Scientist: The target is a winged helix-turn-helix domain-containing protein from Lentzea, and its site mixes exposed leucines with charged side chains and an acidic loop. How does a 72-residue minibinder cover the greasy surface while satisfying the polar groups around it?

The target sequence is: MSRRPLPDHPVRLALLDLLAEHGTLTSTQAAARLGESSGLCSFHLRKLAELGLIEEAPHQGGKARPWQLRWESDDEPAADESFSTLVHVTPQEMAEISASIRRLLFRYRDRGTRPPGAVAVTAEVRLLSGDPVR

The starting binder is: MEIKNRYLSAEETPDGKWIIRDKNGKPITKAVPRKEAIEKLREKVLEYLKQDVPDKALHAMVRIYLGLKLLQ

In silico complex, binder last:
């Protein structure tokens, strides 16, 4: 008895889940993980790209072009975003995280020429050591 | 813990439950376990995906959904 097609939208959501879990995903990898055909996965990955949710990953010289989540939105003014999470790090790892965040933000602070569409963003980063809730 | 953007927020209460709020801060859910909050967001993302039309709300919703799922 031939297999009935699954509803298209749950497949699309499963592909988003896989992309979040693995960072990048080809249609062949998606098919193997979901138990679907690579053609079906390729179709839905392209639909997700048309919706603006994913994009092709940077070219690495290979033939297969993996997909990745598109976290960047359009050119609208930056929407306020915040998150908090718990990490378990050594004091050295915490210092490394702090330094990395400073380097990242400083790259955009003293620009000689601001690109078109740039907006002013105040960034606040809090790294709280101690005994976090848990 | 909290994941927030222009359209939605997901906030962890002190007892380890989660509340989803809309852009005005109004609760969409009661304080529920993380798995239930994820399922509620999944349902909303599926509703947006059925429209098959690019939408900034879809983008924001997907980010909150995936962010909440990726929390350990």
């Amino acid at each position: 008895m031939s297999r009935r097609p699954l509803p298209d939208h749950p497949v699309r959501l499963a592909l988003l889940d896989l992309l979040a879990e693995h960072g990048t995903l080809t249609s062949t990898q998606a098919a193997a993980r979901l138990g679907e055909s690579s053609g079906l996965c390729s179709f839905h990955l392209r639909k997700l790209a048309e919706l603006g949710l994913i994009e092709e990953a940077p070219h690495q010289g290979g033939k297969a072009r993996p997909w990745q989540l598109r976290w960047e939105s359009d050119d609208e003014p930056a929407a306020d975003e915040s998150f908090s999470t718990l990490v378990h790090v050594t004091p050295q790892e915490m210092a490394e995280i702090s330094a990395s965040i400073r380097r990242l933000l400083f790259r955009y602070r003293d620009r000689g020429t601001r690109p078109p569409g740039a907006v002013a963003v105040t960034a606040e980063v809090r790294l709280l050591s101690g005994d976090p809730v848990r | 813990m909290e994941i927030k953007n222009r359209y939605l927020s997901a906030e962890e209460t002190p007892d380890g439950k989660w509340i989803i709020r809309d852009k005005n801060g109004k609760p969409i859910t009661k304080a529920v376990p993380r798995k239930e909050a994820i399922e509620k967001l999944r349902e909303k993302v599926l509703e947006y995906l059925k429209q098959d039309v690019p939408d900034k709300a879809l983008h924001a919703m997907v980010r909150i959904y995936l962010g909440l799922k990726l929390l350990q």

Colleague: The structures and outcomes we discuss are computed by a model, so they are plausible but unmeasured. At the start, the binder's first helix lies against target H9 and L13. Its second helix covers target L16, A20, L53 and W71, and makes polar contacts with target D17.

Scientist: What happens with the binder swaps K50G+D52V?

Colleague: That candidate is predicted to bind worse than the start. In the binder, K50 of the first helix rests against target H9, and loop residue D52 forms salt bridges with target R12 and K47. The swaps remove both charges, but the candidate has no reliable pose, and neither swap can be singled out.

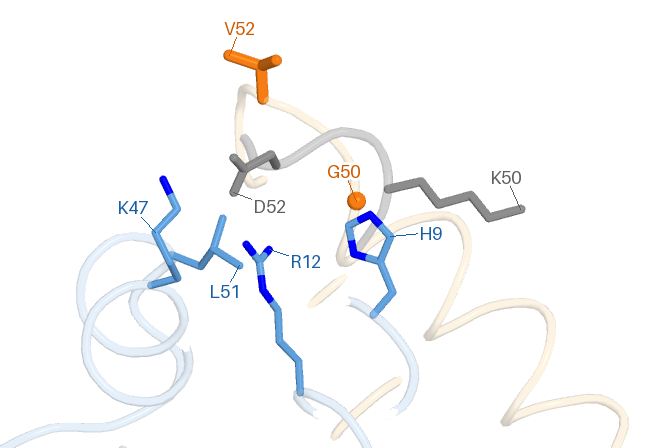
K50G+D52V overlaid on the earlier pose, with old side chains gray, new ones orange, and target H9, R12, K47 and L51 blue. Each close-up shows one of several predicted models, with close polar atoms joined by dashes; the discussion ignores those that don't recur across predictions.

Scientist: What about Y65G+L70F, in the second helix?

Colleague: It comes out behind in the prediction. Binder Y65 covers target L13 and hydrogen bonds to target D17, while binder L70 meets target A20. The new arrangement is uncertain, but glycine may leave a hole and loosen the helix, or phenylalanine may crowd its neighbours.

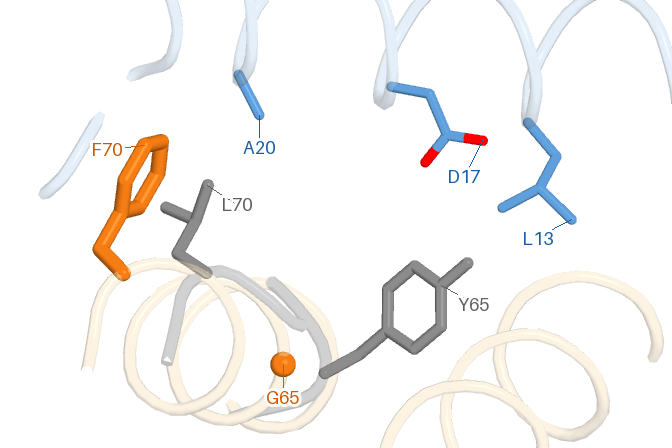
Y65G+L70F beside target L13, D17 and A20.

Scientist: And L49V+R63Q?

Colleague: This pair is predicted to bind worse. Binder L49, in the first helix, has a backbone hydrogen bond with target H9. Binder R63, in the second, lies against target W71 and bonds to its backbone. Shorter side chains might fit less snugly, though there is no dependable pose to show it.

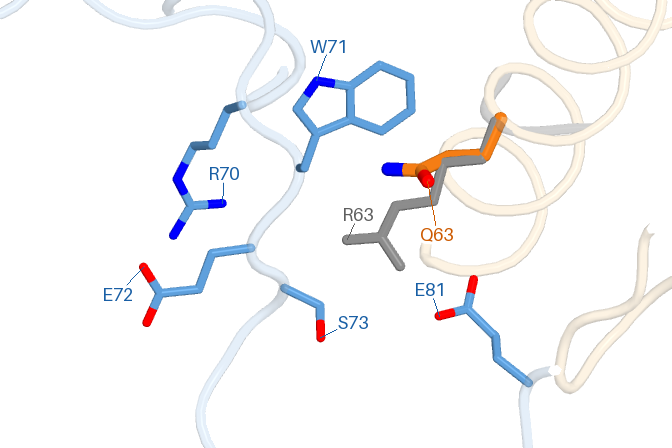
R63Q overlaid on the earlier pose, near target R70, W71 and E72.

Scientist: How does E47Y+G67K fare?

Colleague: It comes out ahead in the prediction and becomes the running best. Binder position 47 has no lasting target contact before or after. K67 gives the second helix a salt bridge to target E81 where glycine offered none, and binder R6 gains one to target D80. Positive charge plausibly suits this acidic loop, although the swaps aren't separated.

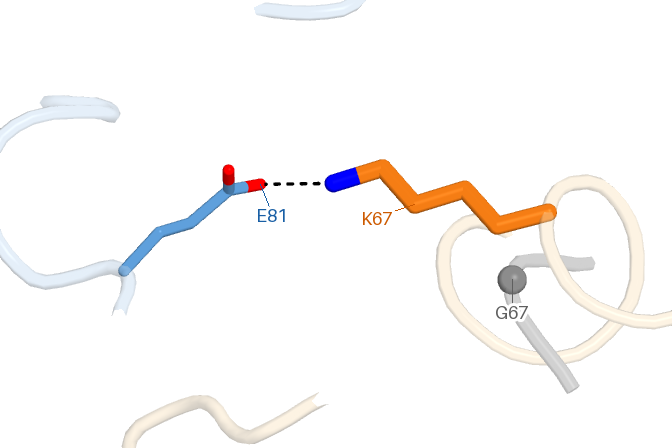
G67K with target E81.

Scientist: Keeping those, what does I3E+D52Y do?

Colleague: The candidate is predicted to bind worse. In the running best, binder I3, on the first strand, only grazes target S82, and binder D52 now just brushes target L51. Neither replacement holds a contact. Binder E2 and K4 also lose their backbone pairing with target S84 and S82, and binder R6 loses target D80, so a disturbed strand may be the cost.

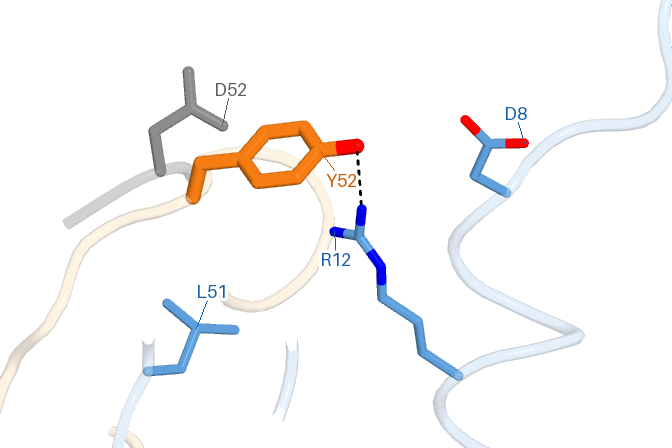
D52Y near target D8, R12 and L51.

Scientist: What about K56A+Y65G?

Colleague: It falls far behind in the prediction. Binder K56, in the second helix, only skims target D75 and E76, whereas binder Y65 engages target L13 and D17. That makes the missing tyrosine the likelier cause, but the candidate cannot be placed with confidence.

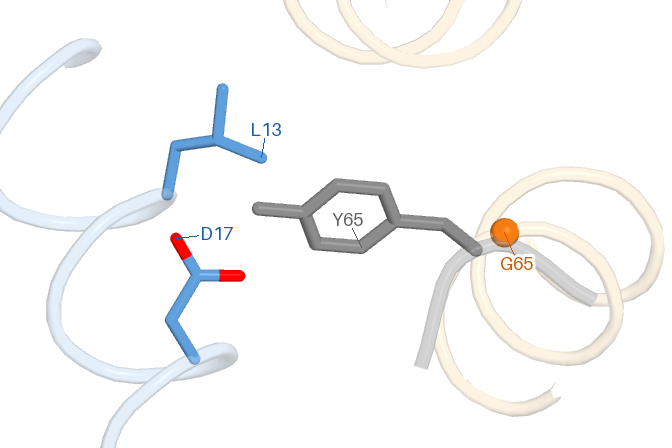
Y65G with target L13 and D17.

Scientist: And R42L+V45I, in the first helix?

Colleague: That is predicted to bind much worse. Binder R42 lies against target L13 and pairs with target D17, while binder V45 hardly reaches that leucine. No trustworthy pose emerges. Leucine cannot replace arginine's charge, which may matter, as may isoleucine's extra bulk.

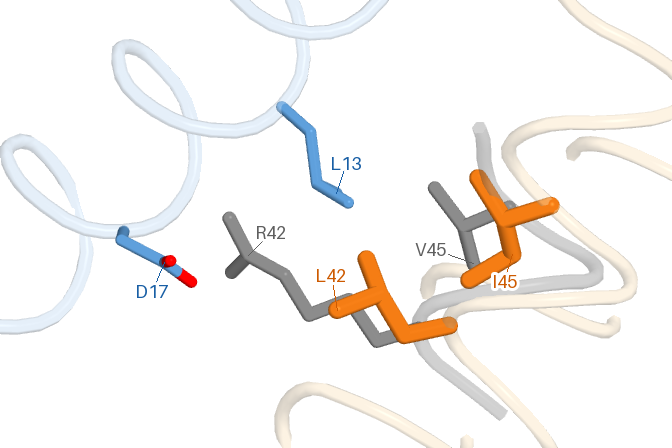
R42L+V45I beside target L13 and D17.

Scientist: What does Y47F do?

Colleague: The prediction is essentially level, so Y47 stays. Neither ring at this first-helix position keeps contact with the target, which suggests the hydroxyl has little to do.

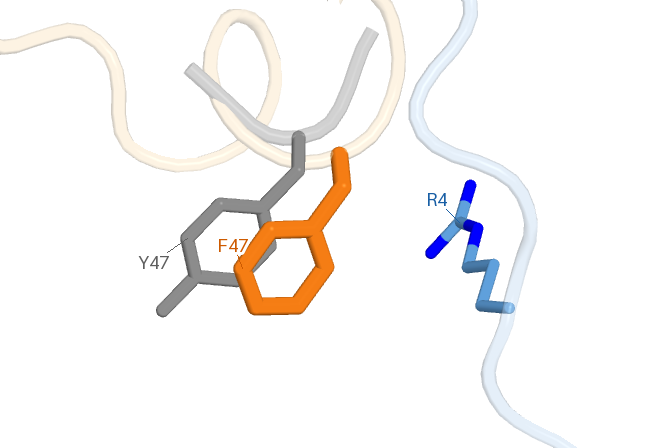
Y47F with target R4.

Scientist: How about L49K+Y65W?

Colleague: It comes out far behind in the prediction. In the running best, binder L49 nestles against target R12 and L13, with a backbone hydrogen bond to that arginine. Lysine would bring like charges together, and tryptophan may not reproduce tyrosine's fit at target L13 and D17. Both ideas are inferences, as the pose is unresolved.

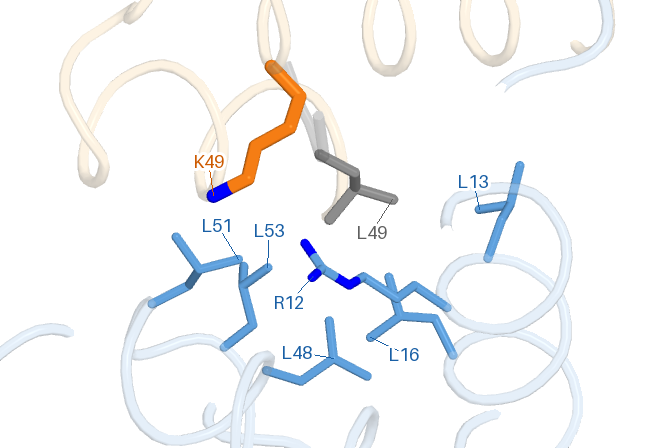
L49K overlaid on the earlier pose, among target R12, L13, L16, L48, L51 and L53.

Scientist: And L49S+Y65F?

Colleague: This candidate is also predicted to bind far worse, with no settled pose. Serine gives up the greasy bulk that met target R12 and L13, and phenylalanine lacks the hydroxyl that reached target D17. Both losses could contribute.

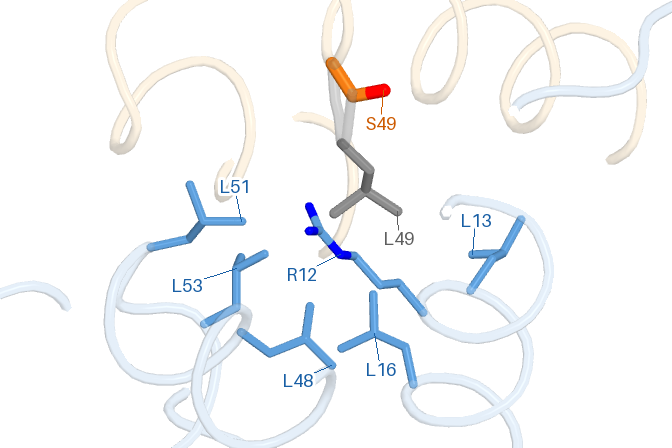
L49S overlaid on the earlier pose, near target R12, L13 and L16.

Scientist: What about Y65F alone?

Colleague: It is predicted to bind worse. The ring still covers target L13, but the hydrogen bond to target D17 is gone. This swap isolates the hydroxyl, suggesting that the site rewards a donor attached to the ring.

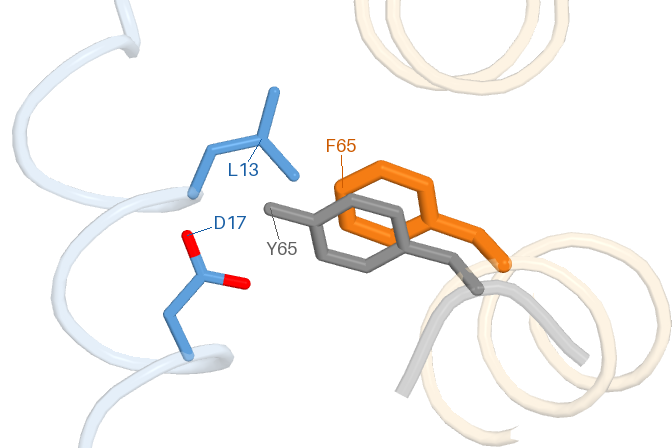
Y65F with target L13 and D17.

Scientist: And L49E alone?

Colleague: The prediction puts it behind. Binder E49 gains a salt bridge with target R12 and touches target H9, but leaves target L13. Binder K56, H59 and R63 pick up contacts, while binder K4, R6 and L58 lose theirs with target S82, D80 and L53. A new charge pair apparently doesn't repay the lost packing and rearrangement.

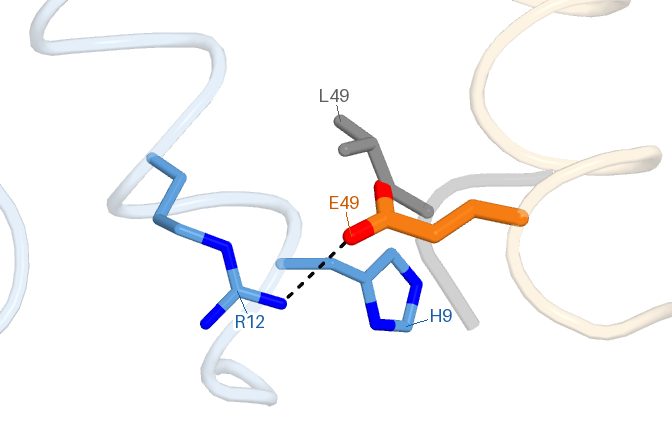
L49E near target H9 and R12, with the old binder overlaid on the new pose.

Scientist: What comes of R42W+K67G?

Colleague: It is predicted to bind much worse. The swaps remove the binder charges that paired with target D17 and E81, and put a bulky ring where arginine met target L13. Without a credible pose, I can't divide the blame.

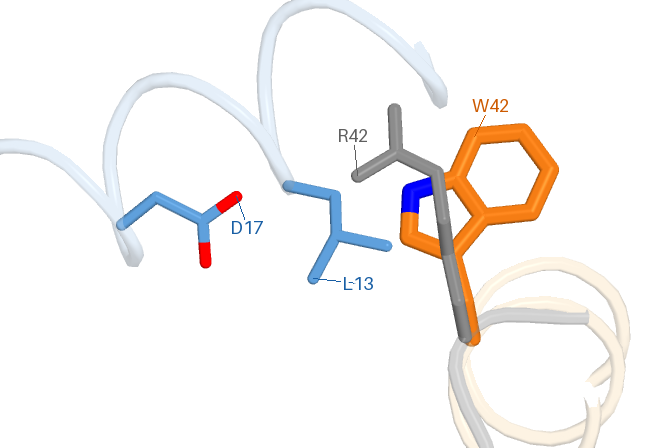
R42W beside target L13 and D17.

Scientist: What about N5L, in the loop after the first strand?

Colleague: It comes out far ahead in the prediction and is the new running best. Binder N5 had no stable partner, whereas L5 rests on target A79. The strand pairing slides too: binder E2 and K4 now bond to the backbone of target S82 and D80, in place of S84 and S82. Binder R6 trades its bridge to target D80 for a backbone hydrogen bond with target E76. The added nonpolar contact may favor this register.

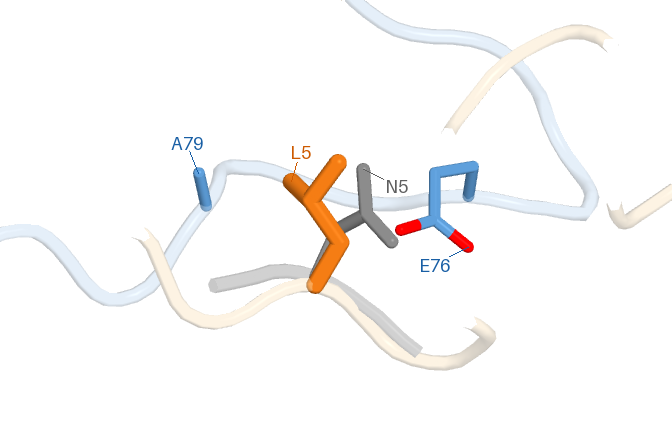
N5L near target E76 and A79, with the old binder overlaid on the new pose.

Scientist: With L5 kept, what does V53A do?

Colleague: It is predicted to bind about as well, and isn't carried forward. Neither residue in this binder loop holds on to the target. Binder H59 moves from target R70 and E72 to L51 and G52, and binder D52 loses the bridge to target R12 that it has in the running best. Those changes may cancel or simply matter little.

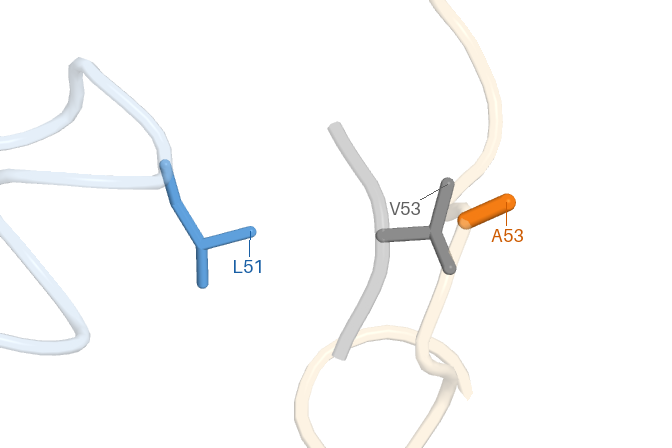
V53A with target L51.

Scientist: And E2K?

Colleague: The prediction hardly moves, so E2 stays. Either residue on the binder's strand pairs with target S82 through backbone atoms, which probably explains why reversing the charge is tolerated.

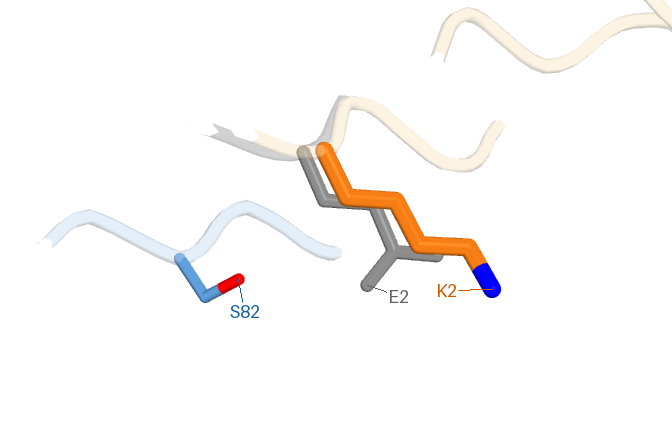
E2K with target S82.

Scientist: How does K50G+R63N fare?

Colleague: It is predicted to bind better, and both swaps join the running best. Binder K50 leaned on target H9, while G50 only grazes target P7 and H9. Binder N63 stays against target W71 but bonds to the backbone of target R70 and E72, where arginine used W71 and E76. The pose shifts: binder L5 and R6 reach target E72, and binder L49 adds target L16. Binder M1 leaves target F83, and the strand pairing with target S82 and D80 disappears. A short amide may suit this placement, but neither swap earns the credit alone.

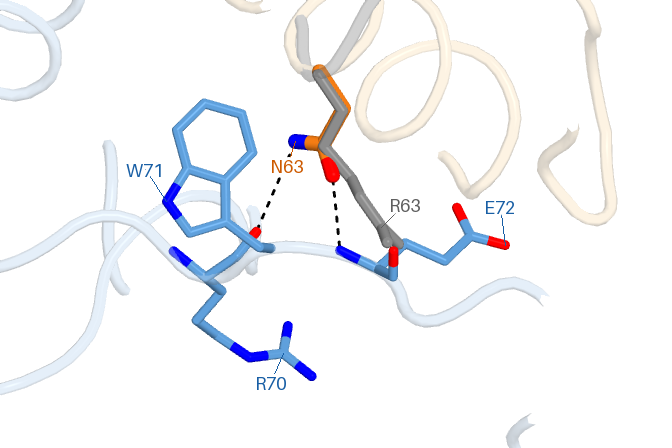
R63N near target R70, W71 and E72, with the old binder overlaid on the new pose.

Scientist: Which design is best overall?

Colleague: The one carrying N5L+E47Y+K50G+R63N+G67K. It is predicted to bind far better than the start, with a confidently modelled interface.

Its sequence is: MEIKLRYLSAEETPDGKWIIRDKNGKPITKAVPRKEAIEKLREKVLYYLGQDVPDKALHAMVNIYLKLKLLQ

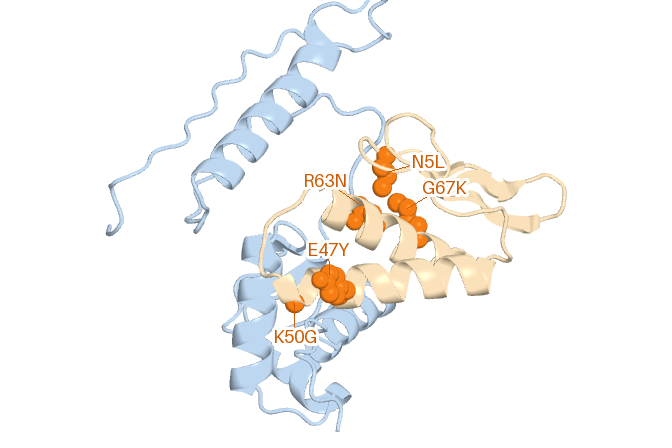
The final complex, with the target pale blue, the binder pale orange, and side chains that differ from the start as orange spheres.

Scientist: So what does this target want from a binder?

Colleague: The predictions favor a nonpolar core, with binder L46, L49, L58, V62, L66 and L70 covering the patch around target L13, L16, A20, L53 and W71. Beside target L13 and D17, they favor tyrosine at binder position 65, supplying both ring and hydroxyl. Binder K69 pairs with that aspartate, and binder R42 seems worth keeping, though it is only changed alongside other swaps.

Toward the target's acidic loop, they favor leucine at binder position 5 and, less certainly, a side chain that bonds to the target backbone at 63 and lysine at 67. Partners here vary with the pose: binder K67 ends up against target W71, while binder K56 takes over target E81. Binder positions 2, 47 and 53 tolerate the swaps seen. The predictions argue against charged or small polar residues at binder position 49, against losing the hydroxyl at 65, and, more tentatively, against hydrophobic replacements at 42 and 52.